# Nanobody substitutions at the interface with a late embryogenesis abundant protein

The target was a late embryogenesis abundant protein from Flavobacteriales, or possibly one domain of it: MKNLKYIAIGLGSFLGIRYLLSLKRAGEKVVIKVSGQRDQITAQGISIRIHYNIQNPTRATIKMTPPLIKLSSGGQLLASSTMQEVEIPSSVKDAKGRIIMNAFAETGNITTKILVPWLSVVAISPQLLTRLQSNDPADKVKIDIETFTQLFTMAGDYPYQEKTSVSL

The starting binder was a 119-residue nanobody: QVQLQESGGGLVQAGGSLRLSCAASGSGFIPDVMGWYRQAPGKLRELVAAITSDGRTRYADSVKGRFTISRDNAKNTVYLQMNSLKAEDTAVYYCNALRVVNNRIPLYWGQGTQVTVSS

Co-folded model of the target and the binder:
Amino acid sequence: MKNLKYIAIGLGSFLGIRYLLSLKRAGEKVVIKVSGQRDQITAQGISIRIHYNIQNPTRATIKMTPPLIKLSSGGQLLASSTMQEVEIPSSVKDAKGRIIMNAFAETGNITTKILVPWLSVVAISPQLLTRLQSNDPADKVKIDIETFTQLFTMAGDYPYQEKTSVSL
Amino acid sequence: QVQLQESGGGLVQAGGSLRLSCAASGSGFIPDVMGWYRQAPGKLRELVAAITSDGRTRYADSVKGRFTISRDNAKNTVYLQMNSLKAEDTAVYYCNALRVVNNRIPLYWGQGTQVTVSS
Repeated sequence: MKNLKYIAIGLGSFLGIRYLLSLKRAGEKVVIKVSGQRDQITAQGISIRIHYNIQNPTRATIKMTPPLIKLSSGGQLLASSTMQEVEIPSSVKDAKGRIIMNAFAETGNITTKILVPWLSVVAISPQLLTRLQSNDPADKVKIDIETFTQLFTMAGDYPYQEKTSVSL
Repeated sequence: QVQLQESGGGLVQAGGSLRLSCAASGSGFIPDVMGWYRQAPGKLRELVAAITSDGRTRYADSVKGRFTISRDNAKNTVYLQMNSLKAEDTAVYYCNALRVVNNRIPLYWGQGTQVTVSS
């Protein structure tokens, strides 16, 4: 009788610990799929459209702030979040503007537009400007994307950062 | 069609000053960005300073506080005032302009002007 009682107590604590660990690990398991394309050439600069699909492969509901991004090429900054617009589908947005990711759900396409000023392009090199205008696949430019967000889980609020890249 | 002509280069003692000018030929046309690059022997061409048609500027860190870029849109001319010159500023200085035309961005370069800073 005592041994069965202690086994039941131990098992309940084990399952509770596993549950808490799964909540803490949810931020590490979020999968971000990204694609990008040139959008528009203007007098102020070139805009780039970046599409996110964010996936929650866990059983825990996760919310997150809209993604903020930095773009760079060859380690040099092209654009930061102060030059971006983010559009979140209303179907996955809460009253505070956070993205809701229920268990095993995904956001669908989240579009952000970011303006890369001409001063930023020419500061890196004039060759970058030429390549960004080229349709030759050999001239594609690797653009590094750093994504910053805040995750909100039952286990707490956590900063999240992801690095990825696209070829334009 | 667009031609850039630099002037004002030359030999100057360290600590001295020079003013570079670059005129763009072509009436009624204002480049969206004009600027200056420089290239020393054996080195890559690097940005010195750039200015937009509405007056926004950018400088290389190595010249901030010493160099000032300005432009006169009526004359299609960009200027580089170079003060407190150092031996490391010795290079060929190239004028540059870019213009957004029908979803394209042609670049224009001058032939360069030599700046030599003696110690």

The site comprised helical target residues, including Trp118, Leu119, Val122, Ala123, Pro126, Leu129 and Gln133, and a strand bearing Ile41 and Thr42. The nanobody's CDR2 lay against Leu119 and Ala123, its framework met Val122, Ala123 and Pro126, and CDR3 spanned the strand and the helical surface. Numbering is sequential along each chain and follows no antibody scheme.

All structures and outcomes reported here are computational predictions, plausible but not measured or verified by experiment. Each mutant carried substitutions in the nanobody and was made from, and compared with, the best design so far, called the current lead.

## CDR1 and CDR3

Gly28Asp scored about level with the starting design and was not kept. Neither residue made a lasting contact with the target, so the added charge in CDR1 had no evident partner.

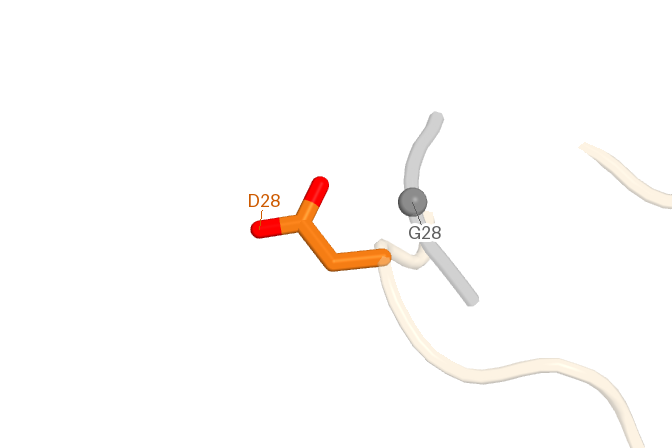
Gly28Asp, with no target residue near enough to draw; close-ups show old side chains in gray, new ones in orange and target residues in blue. The close-ups each come from a single predicted structure, whose polar contacts are dashed; some don't hold up in repeat predictions, and the text doesn't count them.

Pro31Phe with Leu107Ser was predicted to boost binding, and this mutant became the current lead. Position 31 in CDR1 stayed clear of the target. In CDR3, leucine had rested against the target's Pro126 and Leu129, whereas the small, polar serine only grazed Leu129, which gained a contact with the nanobody's Leu98. The loop may have resettled, but neither substitution could be credited separately.

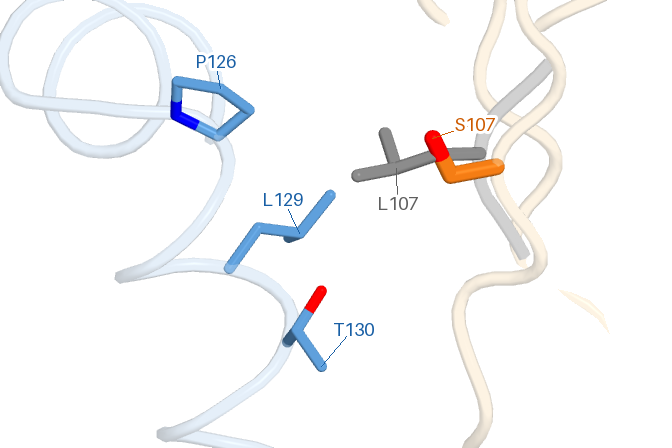
Leu107Ser beside target residues Pro126, Leu129 and Thr130.

The predicted effect of Asn103Asp with Ile105Leu was neutral, leaving the current lead in place. Aspartate, which lacks asparagine's amide donor, lost the hydrogen bond to the target's Ile41 backbone. Leu105 kept the packing against Trp118 and Leu129 and the backbone hydrogen bond to Gln133, but no longer packed against Ile41 or Gln133. The nanobody's Val100 also left Trp118. Why these losses cost so little was unclear.

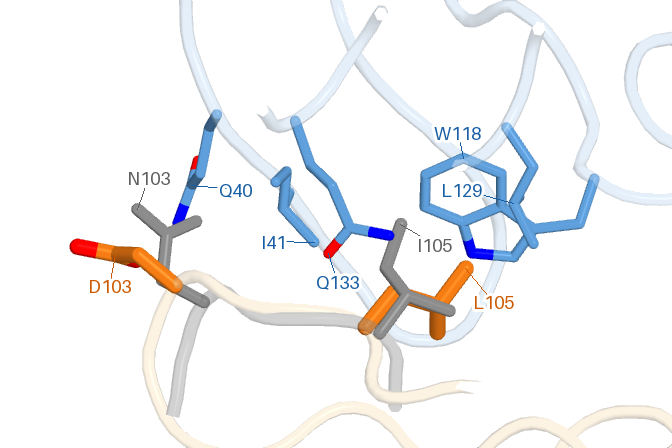
Asn103Asp and Ile105Leu with target residues Gln40, Ile41, Trp118, Leu129 and Gln133.

## The surface around the target's Leu119

Ala50Met with Ile51Val scored far below the current lead, and the complex could not be modelled reliably. Both original CDR2 residues had lightly brushed the target's Leu119, and Ala50 also reached Val122. Methionine may have been too long for that space, or valine may have altered the loop's support.

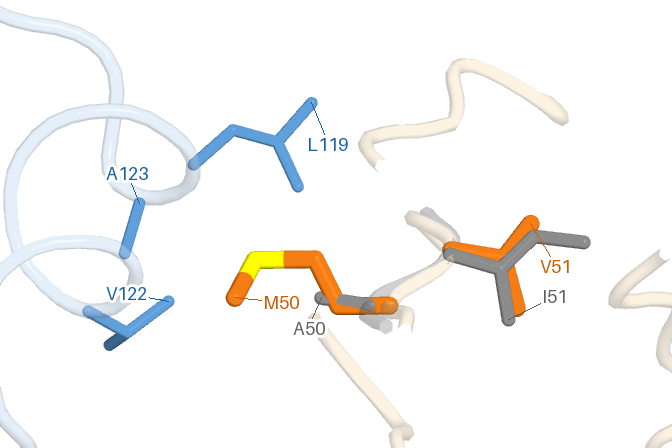
Ala50Met and Ile51Val near target residues Leu119, Val122 and Ala123.

Val33Ile made no appreciable difference to predicted binding and was set aside. The extra carbon turned marginal CDR1 contacts with the target's Trp118 and Leu119 into firmer packing. This hydrophobic patch apparently had room for it without rewarding it.

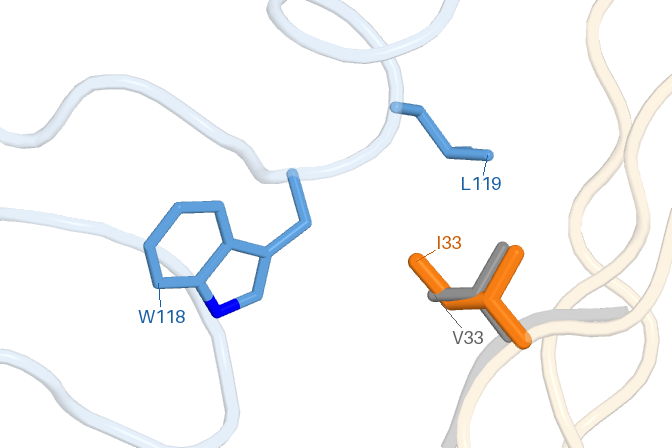
Val33Ile against target residues Trp118 and Leu119.

Arg58Thr was computed to be unfavorable. Arginine had stretched from CDR2 across the target's Leu119 and Ala123, while threonine reached only Leu119. Arginine's long aliphatic stem can cover nonpolar surface, and that reach probably mattered here.

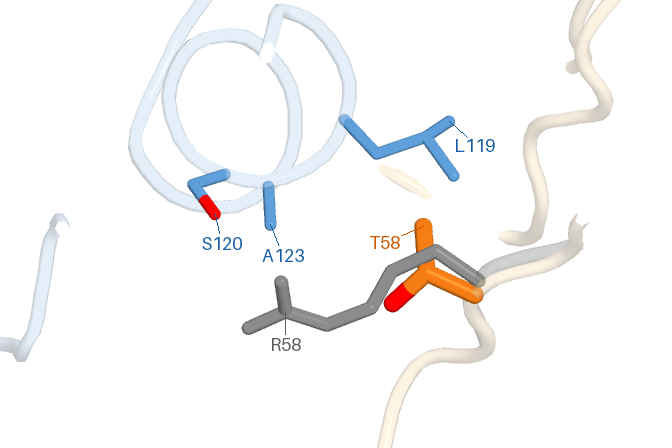
Arg58Thr with target residues Leu119, Ser120 and Ala123.

Combining Arg58Ile with Arg104Lys was predicted to diminish binding sharply, and no dependable binding mode emerged. Isoleucine, like threonine, is shorter than arginine and branched near the backbone, so it may have covered Leu119 and Ala123 poorly. Arg104 in CDR3 had only skimmed the target's Ile41 and Gln133, and lysine preserved its charge, but a contribution from this substitution could not be excluded.

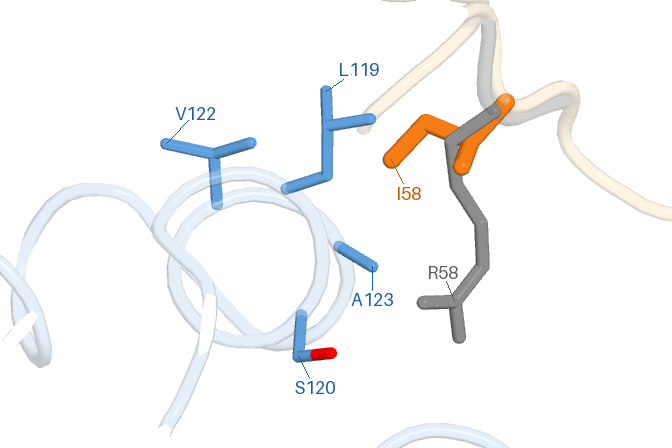
Arg58Ile near target residues Leu119, Ser120, Val122 and Ala123.

For Val33Trp with Thr57Phe, the predicted effect was strongly negative and the nanobody's placement became uncertain. Val33 had sat at the edge of the target's Trp118 and Leu119, and Thr57 in CDR2 at the edge of Leu119. Either aromatic ring could have crowded this surface, even though isoleucine had fitted at position 33.

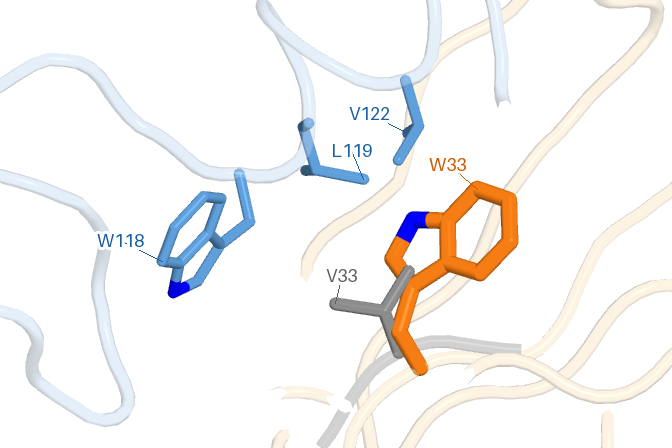
Val33Trp near target residues Trp118, Leu119 and Val122.

## The CDR3 tip and CDR2

Asn103His with Arg104Trp was computed to be highly unfavorable and gave no convincing complex. Asn103 had hydrogen-bonded to the target's Ile41 backbone, with Arg104 loosely near Ile41 and Gln133. Because an earlier mutant had tolerated losing that bond, ring bulk or a changed loop shape seemed a likelier cause.

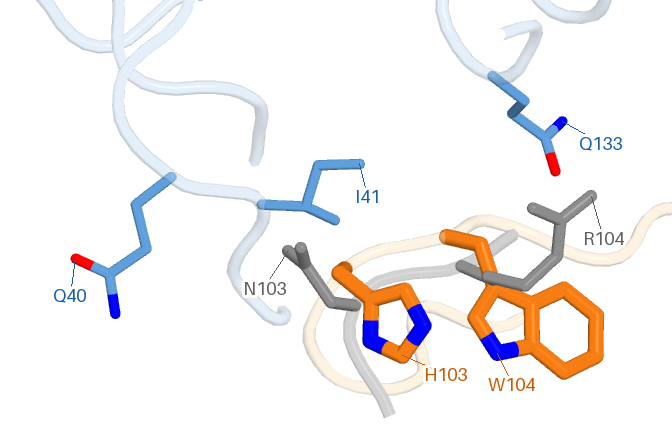
Asn103His and Arg104Trp near target residues Gln40, Ile41 and Gln133.

Thr52Val alone scored far below the current lead, with no trustworthy docking arrangement. Threonine had lain against the target's Leu119, and valine is nearly the same shape, with a methyl replacing the hydroxyl. The contacts did not explain so large a loss, although the hydroxyl may have helped to hold CDR2 in shape.

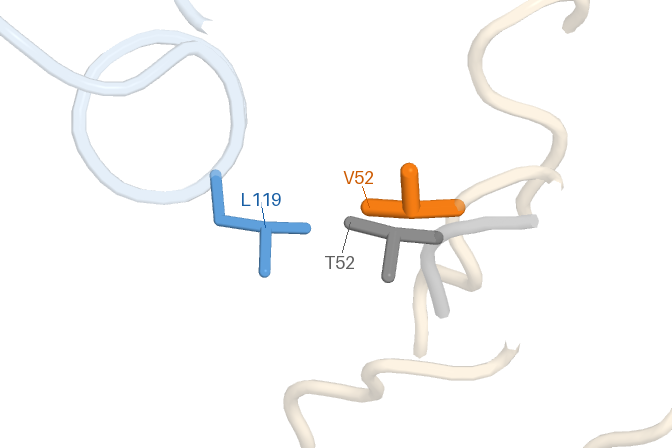
Thr52Val beside the target's Leu119.

Arg58Trp with Asn103Tyr was predicted to diminish binding, and the nanobody docked differently. Position 58 moved from the target's Leu119 and Ala123 to Val122, Pro126 and Leu129. Position 103 gave up its hydrogen bond to Ile41, instead contacting the target's Lys70 and forming a backbone hydrogen bond to Ser80. These new contacts apparently did not compensate for the original arrangement.

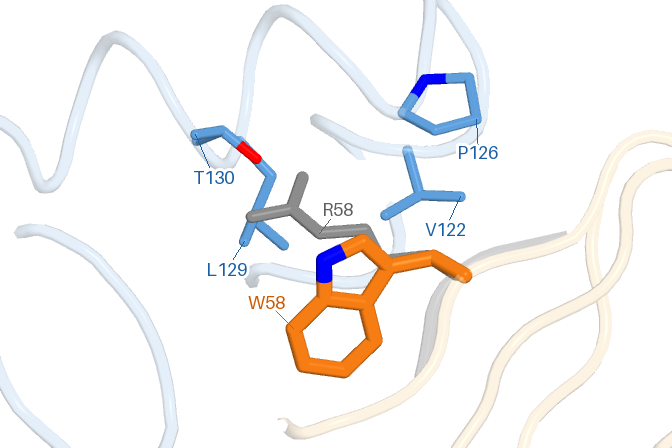
Arg58Trp, with the old binder laid onto the new pose, and target residues Val122, Pro126, Leu129 and Thr130.

Thr52Phe had a large negative predicted effect and left the binding mode unresolved. It replaced the small side chain against the target's Leu119 with a bulky ring. Crowding was possible, but the valine result suggested that the missing hydroxyl was the shared problem.

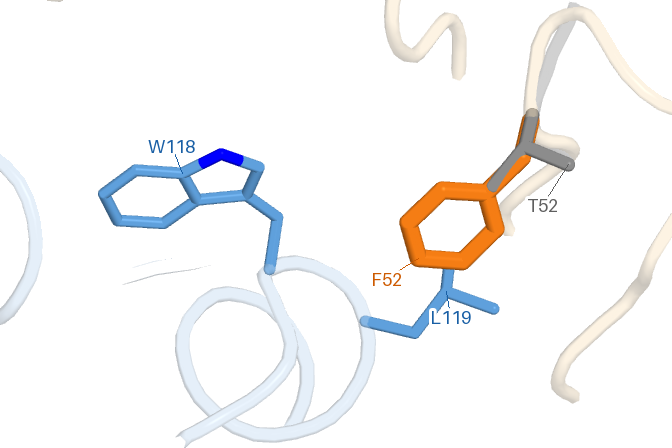
Thr52Phe, laid onto the earlier design's pose, near target residues Trp118 and Leu119.

## CDR3 beside the target's Leu129 and Gln133

Pro106Arg scored above the current lead and replaced it. Neither residue contacted the target consistently. Elsewhere, the nanobody's Asp32 gained a contact with the target's Ala43, while Tyr37 lost its hydrogen bond to the Val122 backbone and Ile105 left Ile41. The benefit was presumably indirect, perhaps because removing proline's ring freed the CDR3 backbone.

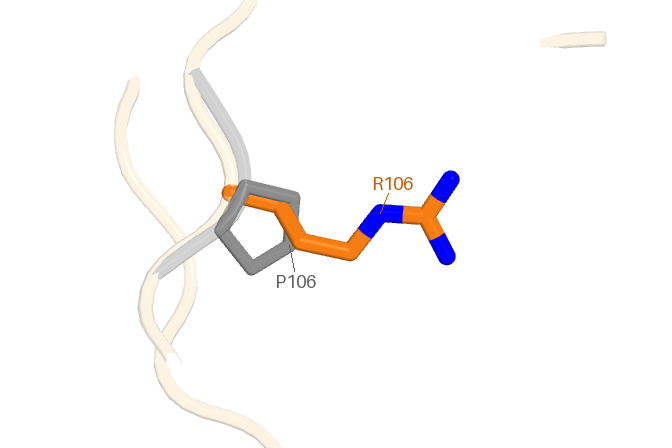
Pro106Arg, with no target residue near enough to draw.

Thr52Arg with Ile105His was predicted to diminish binding severely, and no credible complex was found. Thr52 had contacted the target's Leu119, while Ile105 had nestled among Trp118, Leu129 and Gln133. Both replacements brought larger polar groups to mostly nonpolar surfaces. Given the earlier results, losing Thr52 might have been enough.

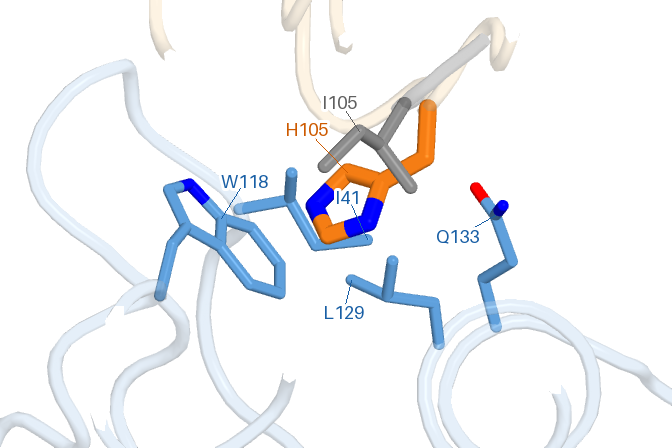
Ile105His, laid onto the earlier design's pose, with target residues Ile41, Trp118, Leu129 and Gln133.

Leu98Phe with Ile105Tyr was computed to be roughly neutral and was not carried forward. Phe98 extended leucine's contact with the target's Leu129 to Trp118 and Val122. Tyr105 retained isoleucine's contacts, reached Ile41 and added a hydrogen bond to the Leu129 backbone, while the nanobody's Asn103 lost its packing against Ile41. This region evidently accepted aromatic rings, but the added contacts brought no predicted gain.

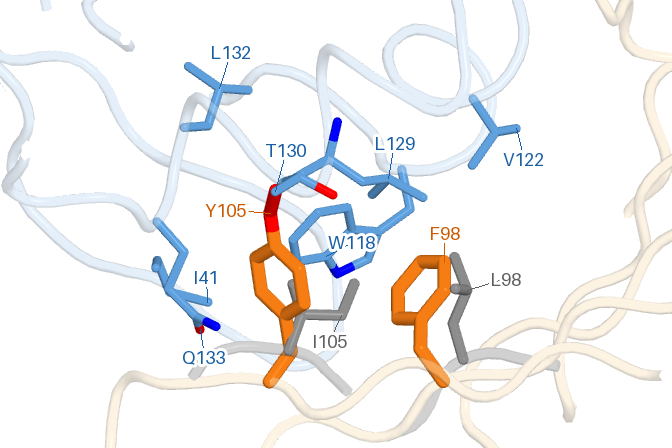
Leu98Phe and Ile105Tyr among target residues Ile41, Trp118, Val122, Leu129, Thr130, Leu132 and Gln133.

The predicted effect of Ile30Thr with Ser107Ile was positive, making this mutant the current lead. Position 30 in CDR1 remained away from the target. Ser107 had by now no stable contact, whereas isoleucine packed against the target's Leu129 and Gln133 and formed a backbone hydrogen bond to Gln133. The nanobody's Tyr37 regained its bond to Val122, framework Arg45 met Pro126, and Leu98 shifted from Leu129 to Trp118. Asn103 lost packing against Ile41, as did Ile105 against Leu129. Hydrophobic coverage by Ile107 was a plausible source of the gain, though it was not tested alone.

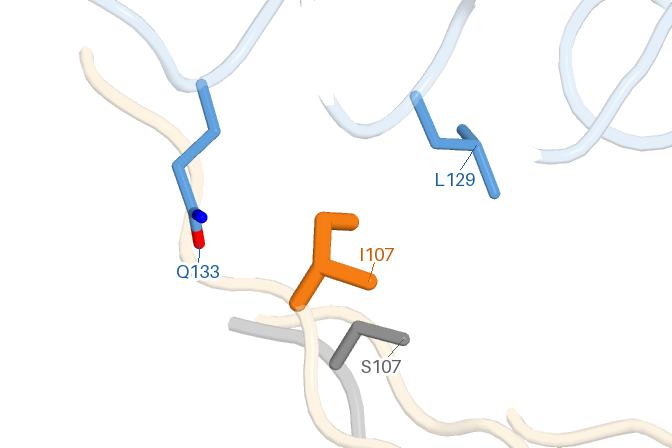
Ser107Ile against target residues Leu129 and Gln133.

## The resulting complex

The best design overall differed from the start by Ile30Thr, Pro31Phe, Pro106Arg and Leu107Ile. It scored far above the starting nanobody, and its interface was predicted with confidence.

Its sequence was: QVQLQESGGGLVQAGGSLRLSCAASGSGFTFDVMGWYRQAPGKLRELVAAITSDGRTRYADSVKGRFTISRDNAKNTVYLQMNSLKAEDTAVYYCNALRVVNNRIRIYWGQGTQVTVSS

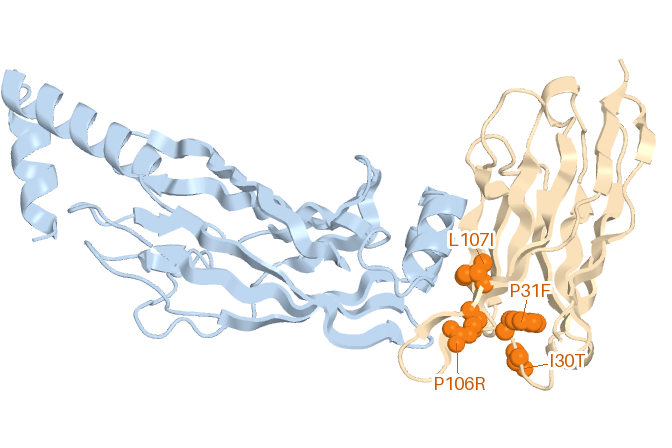
The whole final complex, with the target in pale blue, the binder in pale orange and side chains that differ from the start as orange spheres.

## What the predictions favored at this site

The predictions favored hydrophobic coverage of the target's helical surface, edged by hydrogen bonds. The nanobody's Val33, Leu98, Val100 and Ile105 gathered around the target's Trp118, and Ile107 covered Leu129 and Gln133. Framework Tyr37, Arg45, Leu47 and Trp109, which were never varied, covered Val122, Ala123 and Pro126. Hydrogen bonds joined the nanobody's Tyr37, Arg58 and Asn103 to the target backbone at Val122, Leu119 and Ile41, respectively, and linked Arg104 to Asn135 and the Ile107 backbone to Gln133.

The clearest preferences lay opposite the target's Leu119, where the model favored a small, hydroxyl-bearing threonine at nanobody position 52 and the long arginine at 58. Positions 33, 98 and 105 tolerated some larger hydrophobic side chains without benefit, and arginine was preferred to proline at 106 despite making no steady contact. The predictions argued against replacing Thr52 or shortening Arg58 and, less certainly because those substitutions came in pairs, against bulky residues at 33, 50, 57, 103 and 104.